The target was a helix-turn-helix conjugative transposon-like domain-containing protein from the Terrabacteria group.

Target sequence: MDGQEKLLDYETIKAAVAGERWATEKVLAHYADYINELSTVEIRQANGKKKKVIDEDIRQRISLKLLEALPSFPLEQR

Starting antibody Fv, numbered sequentially along each chain: VH: EVQLVESGAEVKKPGASVKVSCKASGYTFTFAYMTWVRQAPGQGLEWMGWILVLASKPNYAQRLQGRVTMTTDTSTSTAYMELRSLRSDDTAVYYCARDPVRISVDSDDRIAPWGQGTLVTVSS VL: DIQMTQSPSSLSASVGDRVTITCRASQSVDDDLNWYQQKPGKAPKLLISAASSLQSGVPSRFSGSGSGTDFTLTISSLQPDDFATYYCQQERKTPETFGQGTKLEIK

The two are predicted to dock like this:
Amino acid sequence: MDGQEKLLDYETIKAAVAGERWATEKVLAHYADYINELSTVEIRQANGKKKKVIDEDIRQRISLKLLEALPSFPLEQR
Amino acid sequence: EVQLVESGAEVKKPGASVKVSCKASGYTFTFAYMTWVRQAPGQGLEWMGWILVLASKPNYAQRLQGRVTMTTDTSTSTAYMELRSLRSDDTAVYYCARDPVRISVDSDDRIAPWGQGTLVTVSS
Amino acid sequence: DIQMTQSPSSLSASVGDRVTITCRASQSVDDDLNWYQQKPGKAPKLLISAASSLQSGVPSRFSGSGSGTDFTLTISSLQPDDFATYYCQQERKTPETFGQGTKLEIK
């Protein structure tokens, strides 16, 4: 997980596992840049140049996988 | 433009069930919470629950636990709220509302439309 | 559950008046507090999110302040279009409870 400059605290991960909205949003926000990077694809423009855009279907699938993985996250020092 | 259109008014007898639909257009359906709120005639707003559409994961008000089910159909961009074992004090207007998943602190991310409301009348 | 108490329950004011409505939470909700306007027969409309963030298209005469347990909605110069019922709502913990509402009547 390159680019993670801060760790999510124990309270946030625990609350996100319990399904609290504020915590779920914090987790998704924490990984937003990483999720967006993984979701970026190239498309060909009319002028022949390639452009990077976020594929929303990929972003949603990755976000769902992250949320499904939360119960397995190791809970660090409290 | 983001819009939520709810199903039509319903009249029910005590003990019956009602299922209200909420069809969304103009936004990414799955990256949002769909929230249900009801309002009895002349009364304030009561939060019923939400469903995180992406995960099909609901959270219900404890007062309604066991009587309510919230679901979605992503192929039709439609959310549903079913309330069972109806009582006369369930007479209310039922609203759906979209809450986008807030992955940014930018205030402009909060396009939060409400449906027009569905009157459900429970009469003995 | 977090209880949200609004004050006053109703008030009458004249066009041009400065109006404040308060909302108090039974425990801290940080800044996870919304304000809604509801006119008769219509769905609520979000005015302010995160205690103080004015929504797009909402007139600048509306403002919100506060954090923790005590919040205010202010209308700096009341207009005829502002006749409505106002609700606060916390989004910190489920159930995401509303205040009981404040009915604002224009004299």

Nothing was measured experimentally; all structures and binding effects are computational predictions.

## Heavy-chain F31→S

For the binder in complex with the target, heavy-chain F31→S was predicted to be an affinity-reducing change. In the starting design, this CDR-H1 phenylalanine rested against L28 on a target helix, pairing an aromatic ring with a nonpolar side chain. The variant could not be placed reliably on the target, so its contacts were unknown. Serine is small and polar, and a reasonable inference is that it offered too little surface to replace the ring. The starting design remained the working design.

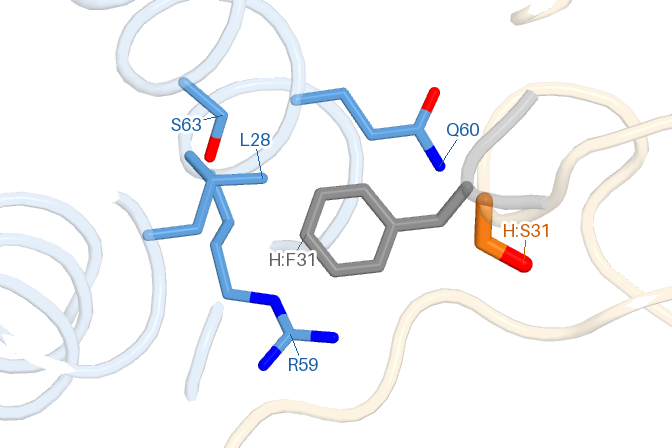
Heavy-chain F31→S is laid onto the earlier pose, with the old side chain in gray, the new one in orange and target L28, R59, Q60 and S63 in blue. Only one of the repeated predictions is pictured each time, with dashes for its possible hydrogen bonds; a bond that most other predictions lack is treated as absent in the text.

## Light-chain R92→S

In the light-chain R92→S variant, the modelled interaction with the target was weakened. The arginine, in CDR-L3, had lain against target W22. Although arginine is best known for its charge, its long side chain can also cover part of an aromatic ring. Serine probably lacked that reach, though no dependable pose emerged to confirm it. The arginine was kept.

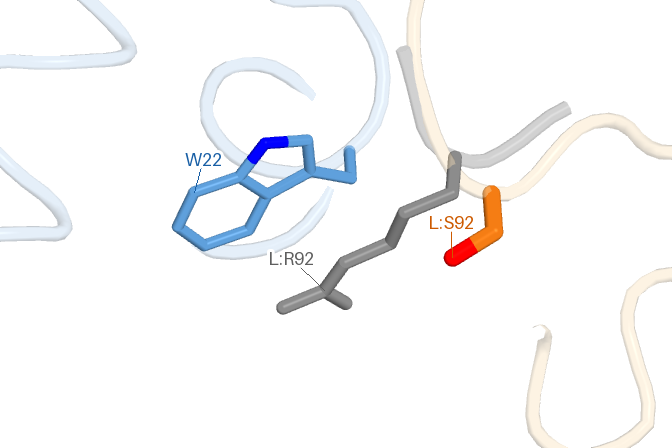
Light-chain R92→S is shown beside target W22.

## Heavy-chain I103→W

Predicted affinity for the heavy-chain I103→W variant stayed about the same. The CDR-H3 isoleucine sat on a nonpolar helical patch formed by target L28 and A29, and tryptophan covered the same residues. Elsewhere, heavy-chain F31 picked up contacts with target R59, Q60 and S63, without any clear net benefit. The patch seemed to accept either hydrophobic side chain without rewarding extra bulk, and the working design retained isoleucine.

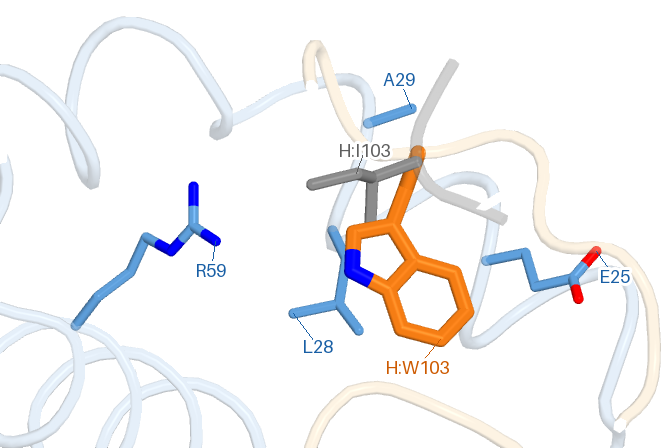
Heavy-chain I103→W is shown with target E25, L28, A29 and R59.

## Heavy-chain Y33→D

Heavy-chain Y33→D was computed to be an affinity-reducing change. This CDR-H1 tyrosine had leaned against target R21 and E25, and without it the binder's position was uncertain. Aspartate could in principle pair with the arginine, but it also removed a broad ring and may have put a negative charge near the glutamate. Either cost could explain the result. The mutation was dropped.

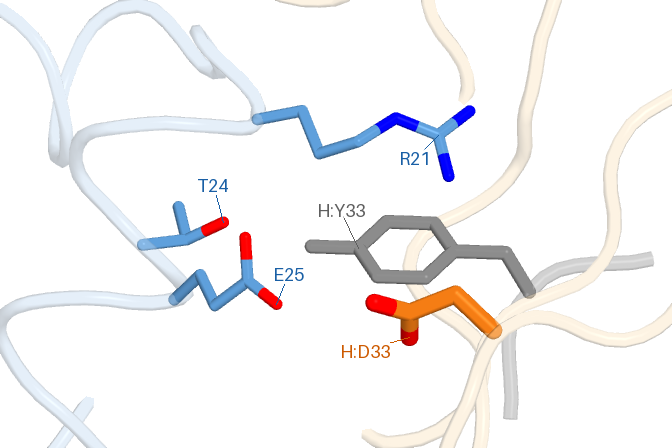
Heavy-chain Y33→D is shown with target R21, T24 and E25.

## Heavy-chain L54→Y

In the heavy-chain L54→Y variant, the predicted strength of the interaction was roughly preserved. The CDR-H2 leucine had nestled against target Q60, S63 and L64, whereas tyrosine met target L64 and L67 in a shifted pose.

The hydrogen bond to target Q60 passed from heavy-chain T30 to heavy-chain T28, and heavy-chain F31 gained contact with target Q60 and S63. Meanwhile, heavy-chain R102 lost its backbone hydrogen bond with target E25, and light-chain E91 lost its salt bridge to target R21. The gains and losses apparently balanced, showing how an unchanged outcome can conceal a rearranged interface. Leucine stayed in the working design.

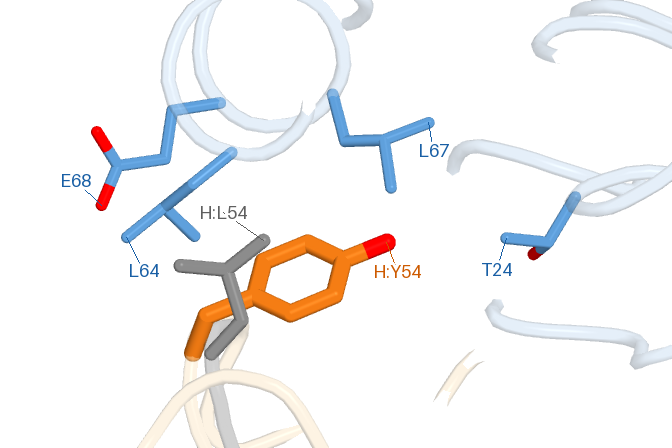
Heavy-chain L54→Y is shown with target T24, L64, L67 and E68, with the old binder laid onto the new pose.

## Heavy-chain A55→I

Predicted affinity for the heavy-chain A55→I variant went down. The CDR-H2 alanine had only grazed target L64. A larger nonpolar residue can turn such a glancing contact into useful packing if there is room, but this variant yielded no trustworthy pose. The branched isoleucine may have crowded the target or its own loop. Alanine was retained.

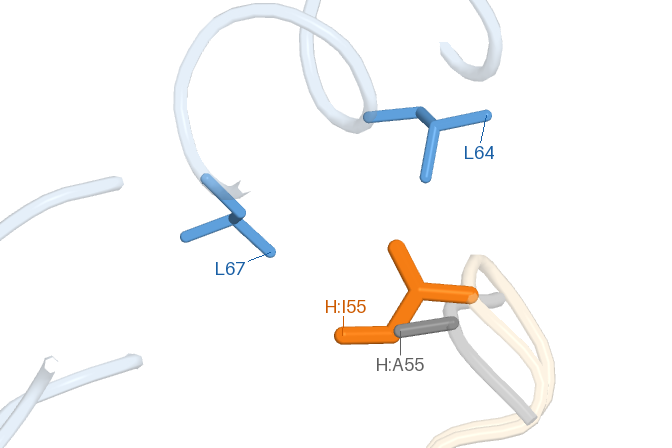
Heavy-chain A55→I is shown near target L64 and L67.

## Heavy-chain F31→W

In the modelled complex, heavy-chain F31→W was an essentially affinity-neutral change. Tryptophan maintained the phenylalanine's contact with target L28 and also reached target S63. Set beside the serine result, this suggested that the position needed a substantial side chain and that phenylalanine was already large enough. The mutation was not carried forward.

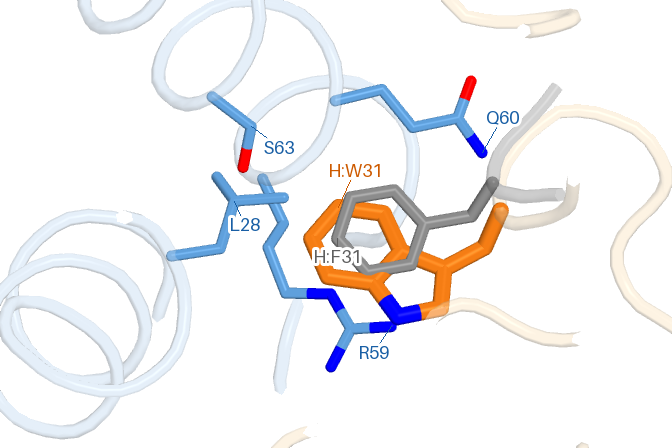
Heavy-chain F31→W is shown with target L28, R59, Q60 and S63.

## Heavy-chain V101→L

In the heavy-chain V101→L variant, the predicted interaction with the target was strengthened. The CDR-H3 valine had scarcely reached target E25 and L28. Leucine, longer by one carbon, settled against target L28, and heavy-chain F31 gained packing with target R59 and Q60.

The extra reach plausibly closed a gap and shielded more nonpolar surface from water, although the adjustment in CDR-H1 may also have contributed. This variant became the working design.

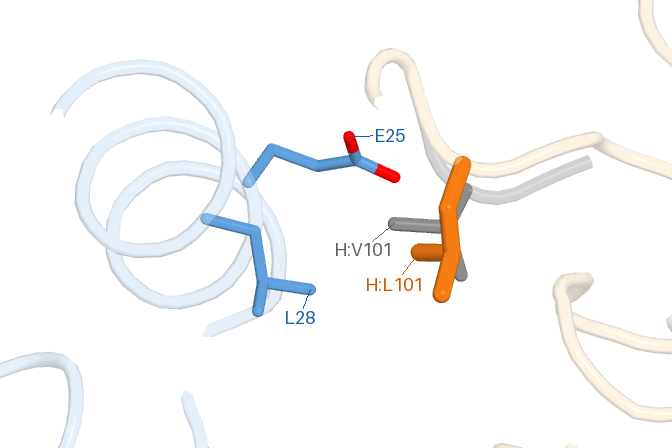
Heavy-chain V101→L is shown with target E25 and L28.

## Heavy-chain F31→Y

Predicted affinity for the heavy-chain F31→Y variant remained close to that of the new working design. By this point, the phenylalanine lay against target R59, Q60 and S63. Tyrosine contacted target E56, R59 and Q60 and formed hydrogen bonds to E56 and R59. Polar groups must give up bonds to water before bonding to each other, which may be why these additions brought no clear gain. Phenylalanine was kept.

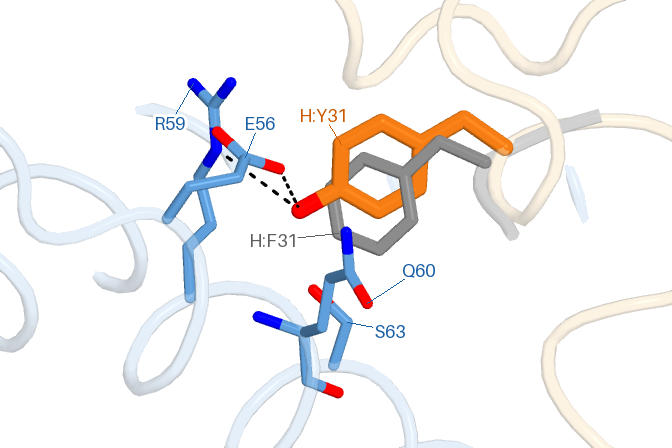
Heavy-chain F31→Y is shown with target E56, R59, Q60 and S63.

## Heavy-chain L54→F

Heavy-chain L54→F was predicted to be a strongly affinity-reducing change. Leucine had fitted against target Q60, S63 and L64, while the variant had no reliable placement. A rigid, flat ring may have suited that surface poorly in the existing pose.

The similarly shaped tyrosine had been tolerated, but with a shifted pose and before heavy-chain V101→L was adopted. The contacts did not establish why the two rings fared so differently. The working design was unchanged.

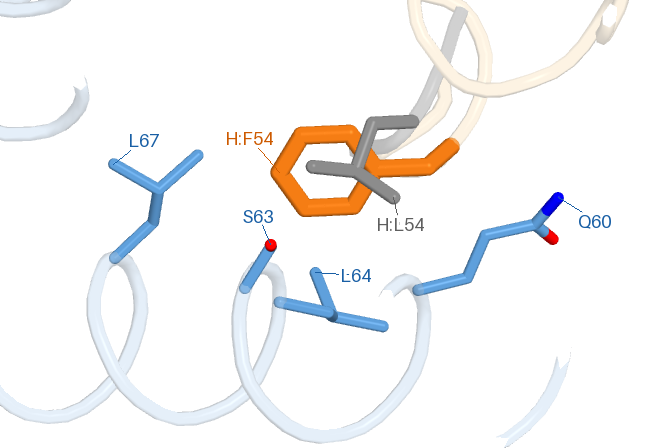
Heavy-chain L54→F is laid onto the earlier pose beside target Q60, S63, L64 and L67.

## Heavy-chain L52→P

In the heavy-chain L52→P variant, the computed interaction with the target was greatly weakened. This CDR-H2 leucine had merely brushed target T24 and L67, so lost contact alone seemed unlikely to explain so large an effect. Proline restricts the backbone and removes its amide hydrogen, and it may have distorted the loop that presents heavy-chain L54. Without a credible pose for the variant, that remained an inference. The mutation was discarded.

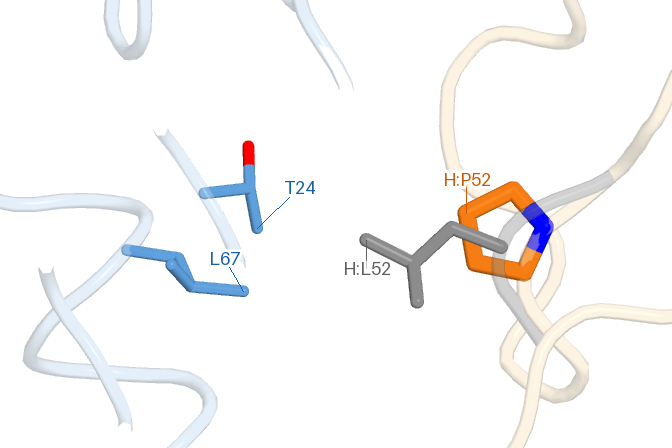
Heavy-chain L52→P is laid onto the earlier pose beside target T24 and L67.

## Heavy-chain L54→S

Predicted affinity for the heavy-chain L54→S variant fell sharply. The variant's pose was unresolved, but serine probably could not replace leucine's packing against target Q60, S63 and L64. With both a small polar residue and a larger nonpolar ring faring badly, the position appeared sensitive to shape as well as hydrophobicity. Leucine again stayed.

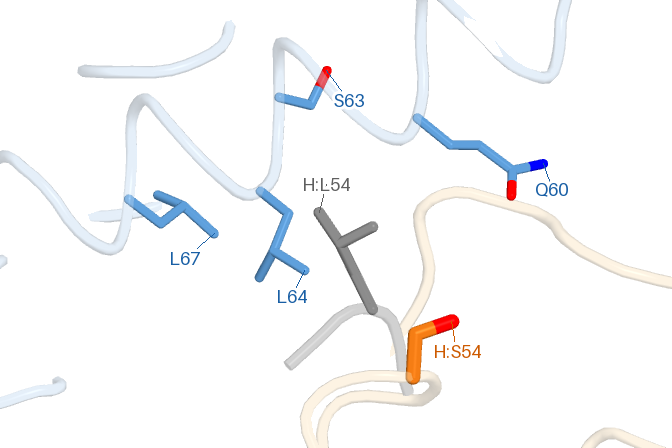
Heavy-chain L54→S is laid onto the earlier pose with target Q60, S63, L64 and L67.

## Heavy-chain F31→L

For the binder in complex with the target, heavy-chain F31→L was predicted to be about affinity-neutral. Where phenylalanine had spanned target R59, Q60 and S63, leucine retained Q60. New packing appeared between heavy-chain R102 and target A29 and between heavy-chain I103 and target R59, perhaps compensating. An aromatic ring thus seemed optional here, provided the side chain had some nonpolar bulk. The working design kept phenylalanine.

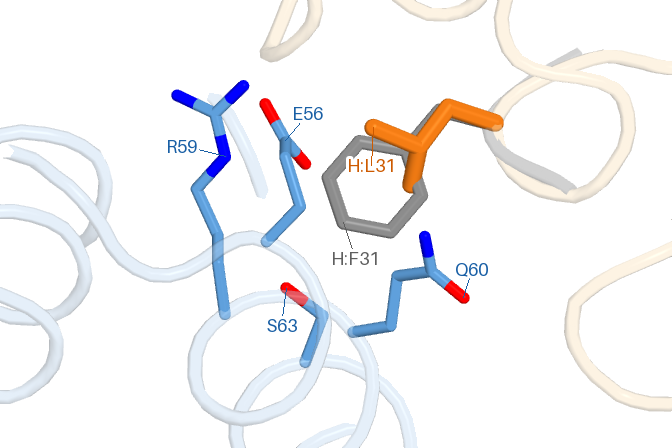
Heavy-chain F31→L is shown with target E56, R59, Q60 and S63.

## Light-chain D32→H

In the light-chain D32→H variant, the modelled interaction with the target was strengthened. The CDR-L1 aspartate had made only marginal contact with target W22, whereas histidine packed against it. An imidazole ring was probably a better neighbour for tryptophan than a short, charged carboxylate that prefers water. The improvement came despite loss of the backbone hydrogen bond between heavy-chain R102 and target E25. The mutation joined heavy-chain V101→L in the working design.

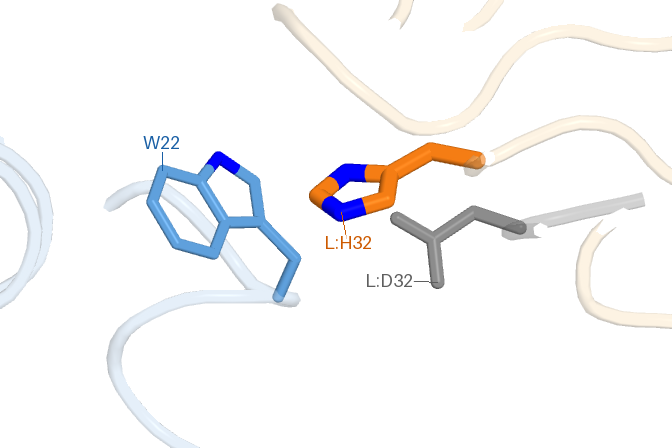
Light-chain D32→H is shown beside target W22.

## Light-chain R92→K

Predicted affinity for the light-chain R92→K variant was little changed. In the working design, the arginine now formed a salt bridge with target E11, along with packing and a backbone hydrogen bond to target W22. Lysine preserved the interactions with W22 but not the salt bridge, while heavy-chain W50 gained contact with target G19. Since serine had fared worse, a long side chain beside the tryptophan appeared more important than that particular charge pair. Arginine was retained.

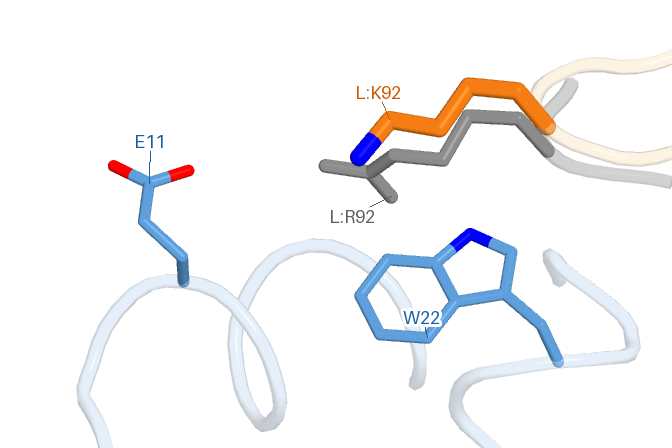
Light-chain R92→K is shown with target E11 and W22.

## Light-chain E91→F

Light-chain E91→F was predicted to be an affinity-enhancing change. The CDR-L3 glutamate had formed a salt bridge with target R21, which phenylalanine exchanged for packing against both R21 and W22. Heavy-chain Y33 also gained a hydrogen bond to target T24, heavy-chain R102 recovered its backbone hydrogen bond with target E25, and light-chain E96 added packing against target R21.

Heavy-chain D99 and light-chain E96 still paired with the charge of target R21. The glutamate may therefore have been dispensable, leaving its position better used by a ring that covered both target side chains. The mutation was carried forward.

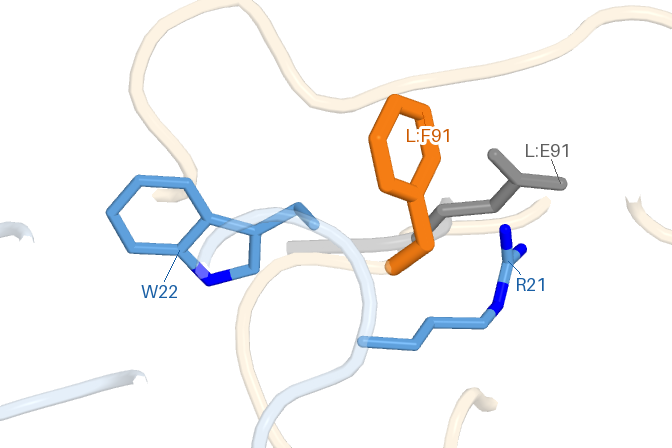
Light-chain E91→F is shown with target R21 and W22.

## The final design and what the target favored

The best design overall combined heavy-chain V101→L with light-chain D32→H/E91→F. Its predicted binding was far better than that of the starting design, although confidence in the modelled interface was moderate.

Final sequence: VH: EVQLVESGAEVKKPGASVKVSCKASGYTFTFAYMTWVRQAPGQGLEWMGWILVLASKPNYAQRLQGRVTMTTDTSTSTAYMELRSLRSDDTAVYYCARDPLRISVDSDDRIAPWGQGTLVTVSS VL: DIQMTQSPSSLSASVGDRVTITCRASQSVDDHLNWYQQKPGKAPKLLISAASSLQSGVPSRFSGSGSGTDFTLTISSLQPDDFATYYCQQFRKTPETFGQGTKLEIK

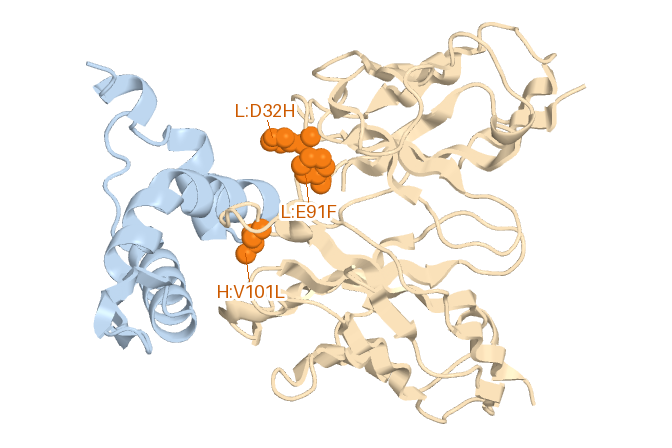
The whole final complex is shown with the target in pale blue, the binder in pale orange and the side chains that differ from the start as orange spheres.

Around target R21 and W22, the predictions favored rings at light-chain positions 32 and 91 and a long side chain, arginine or lysine, at light-chain 92. They also preferred tyrosine to aspartate at heavy-chain 33. Acidic heavy-chain D99 and light-chain E96 complemented target R21, though neither was varied.

Around target L28 and A29, they favored nonpolar side chains with enough reach: leucine at heavy-chain 101, and isoleucine or tryptophan at heavy-chain 103. Along the target helix bearing R59, Q60, S63 and L64, leucine was the safest choice at heavy-chain 54, while heavy-chain 31 accepted leucine or any of the aromatic residues tried.

The predictions argued against serine at heavy-chain 31, heavy-chain 54 or light-chain 92. They also called for care in heavy-chain CDR-H2, where proline at 52, phenylalanine at 54 and isoleucine at 55 were all unfavorable. Above all, they favored closer packing on target R21, W22 and L28, with the existing fit of CDR-H2 left intact.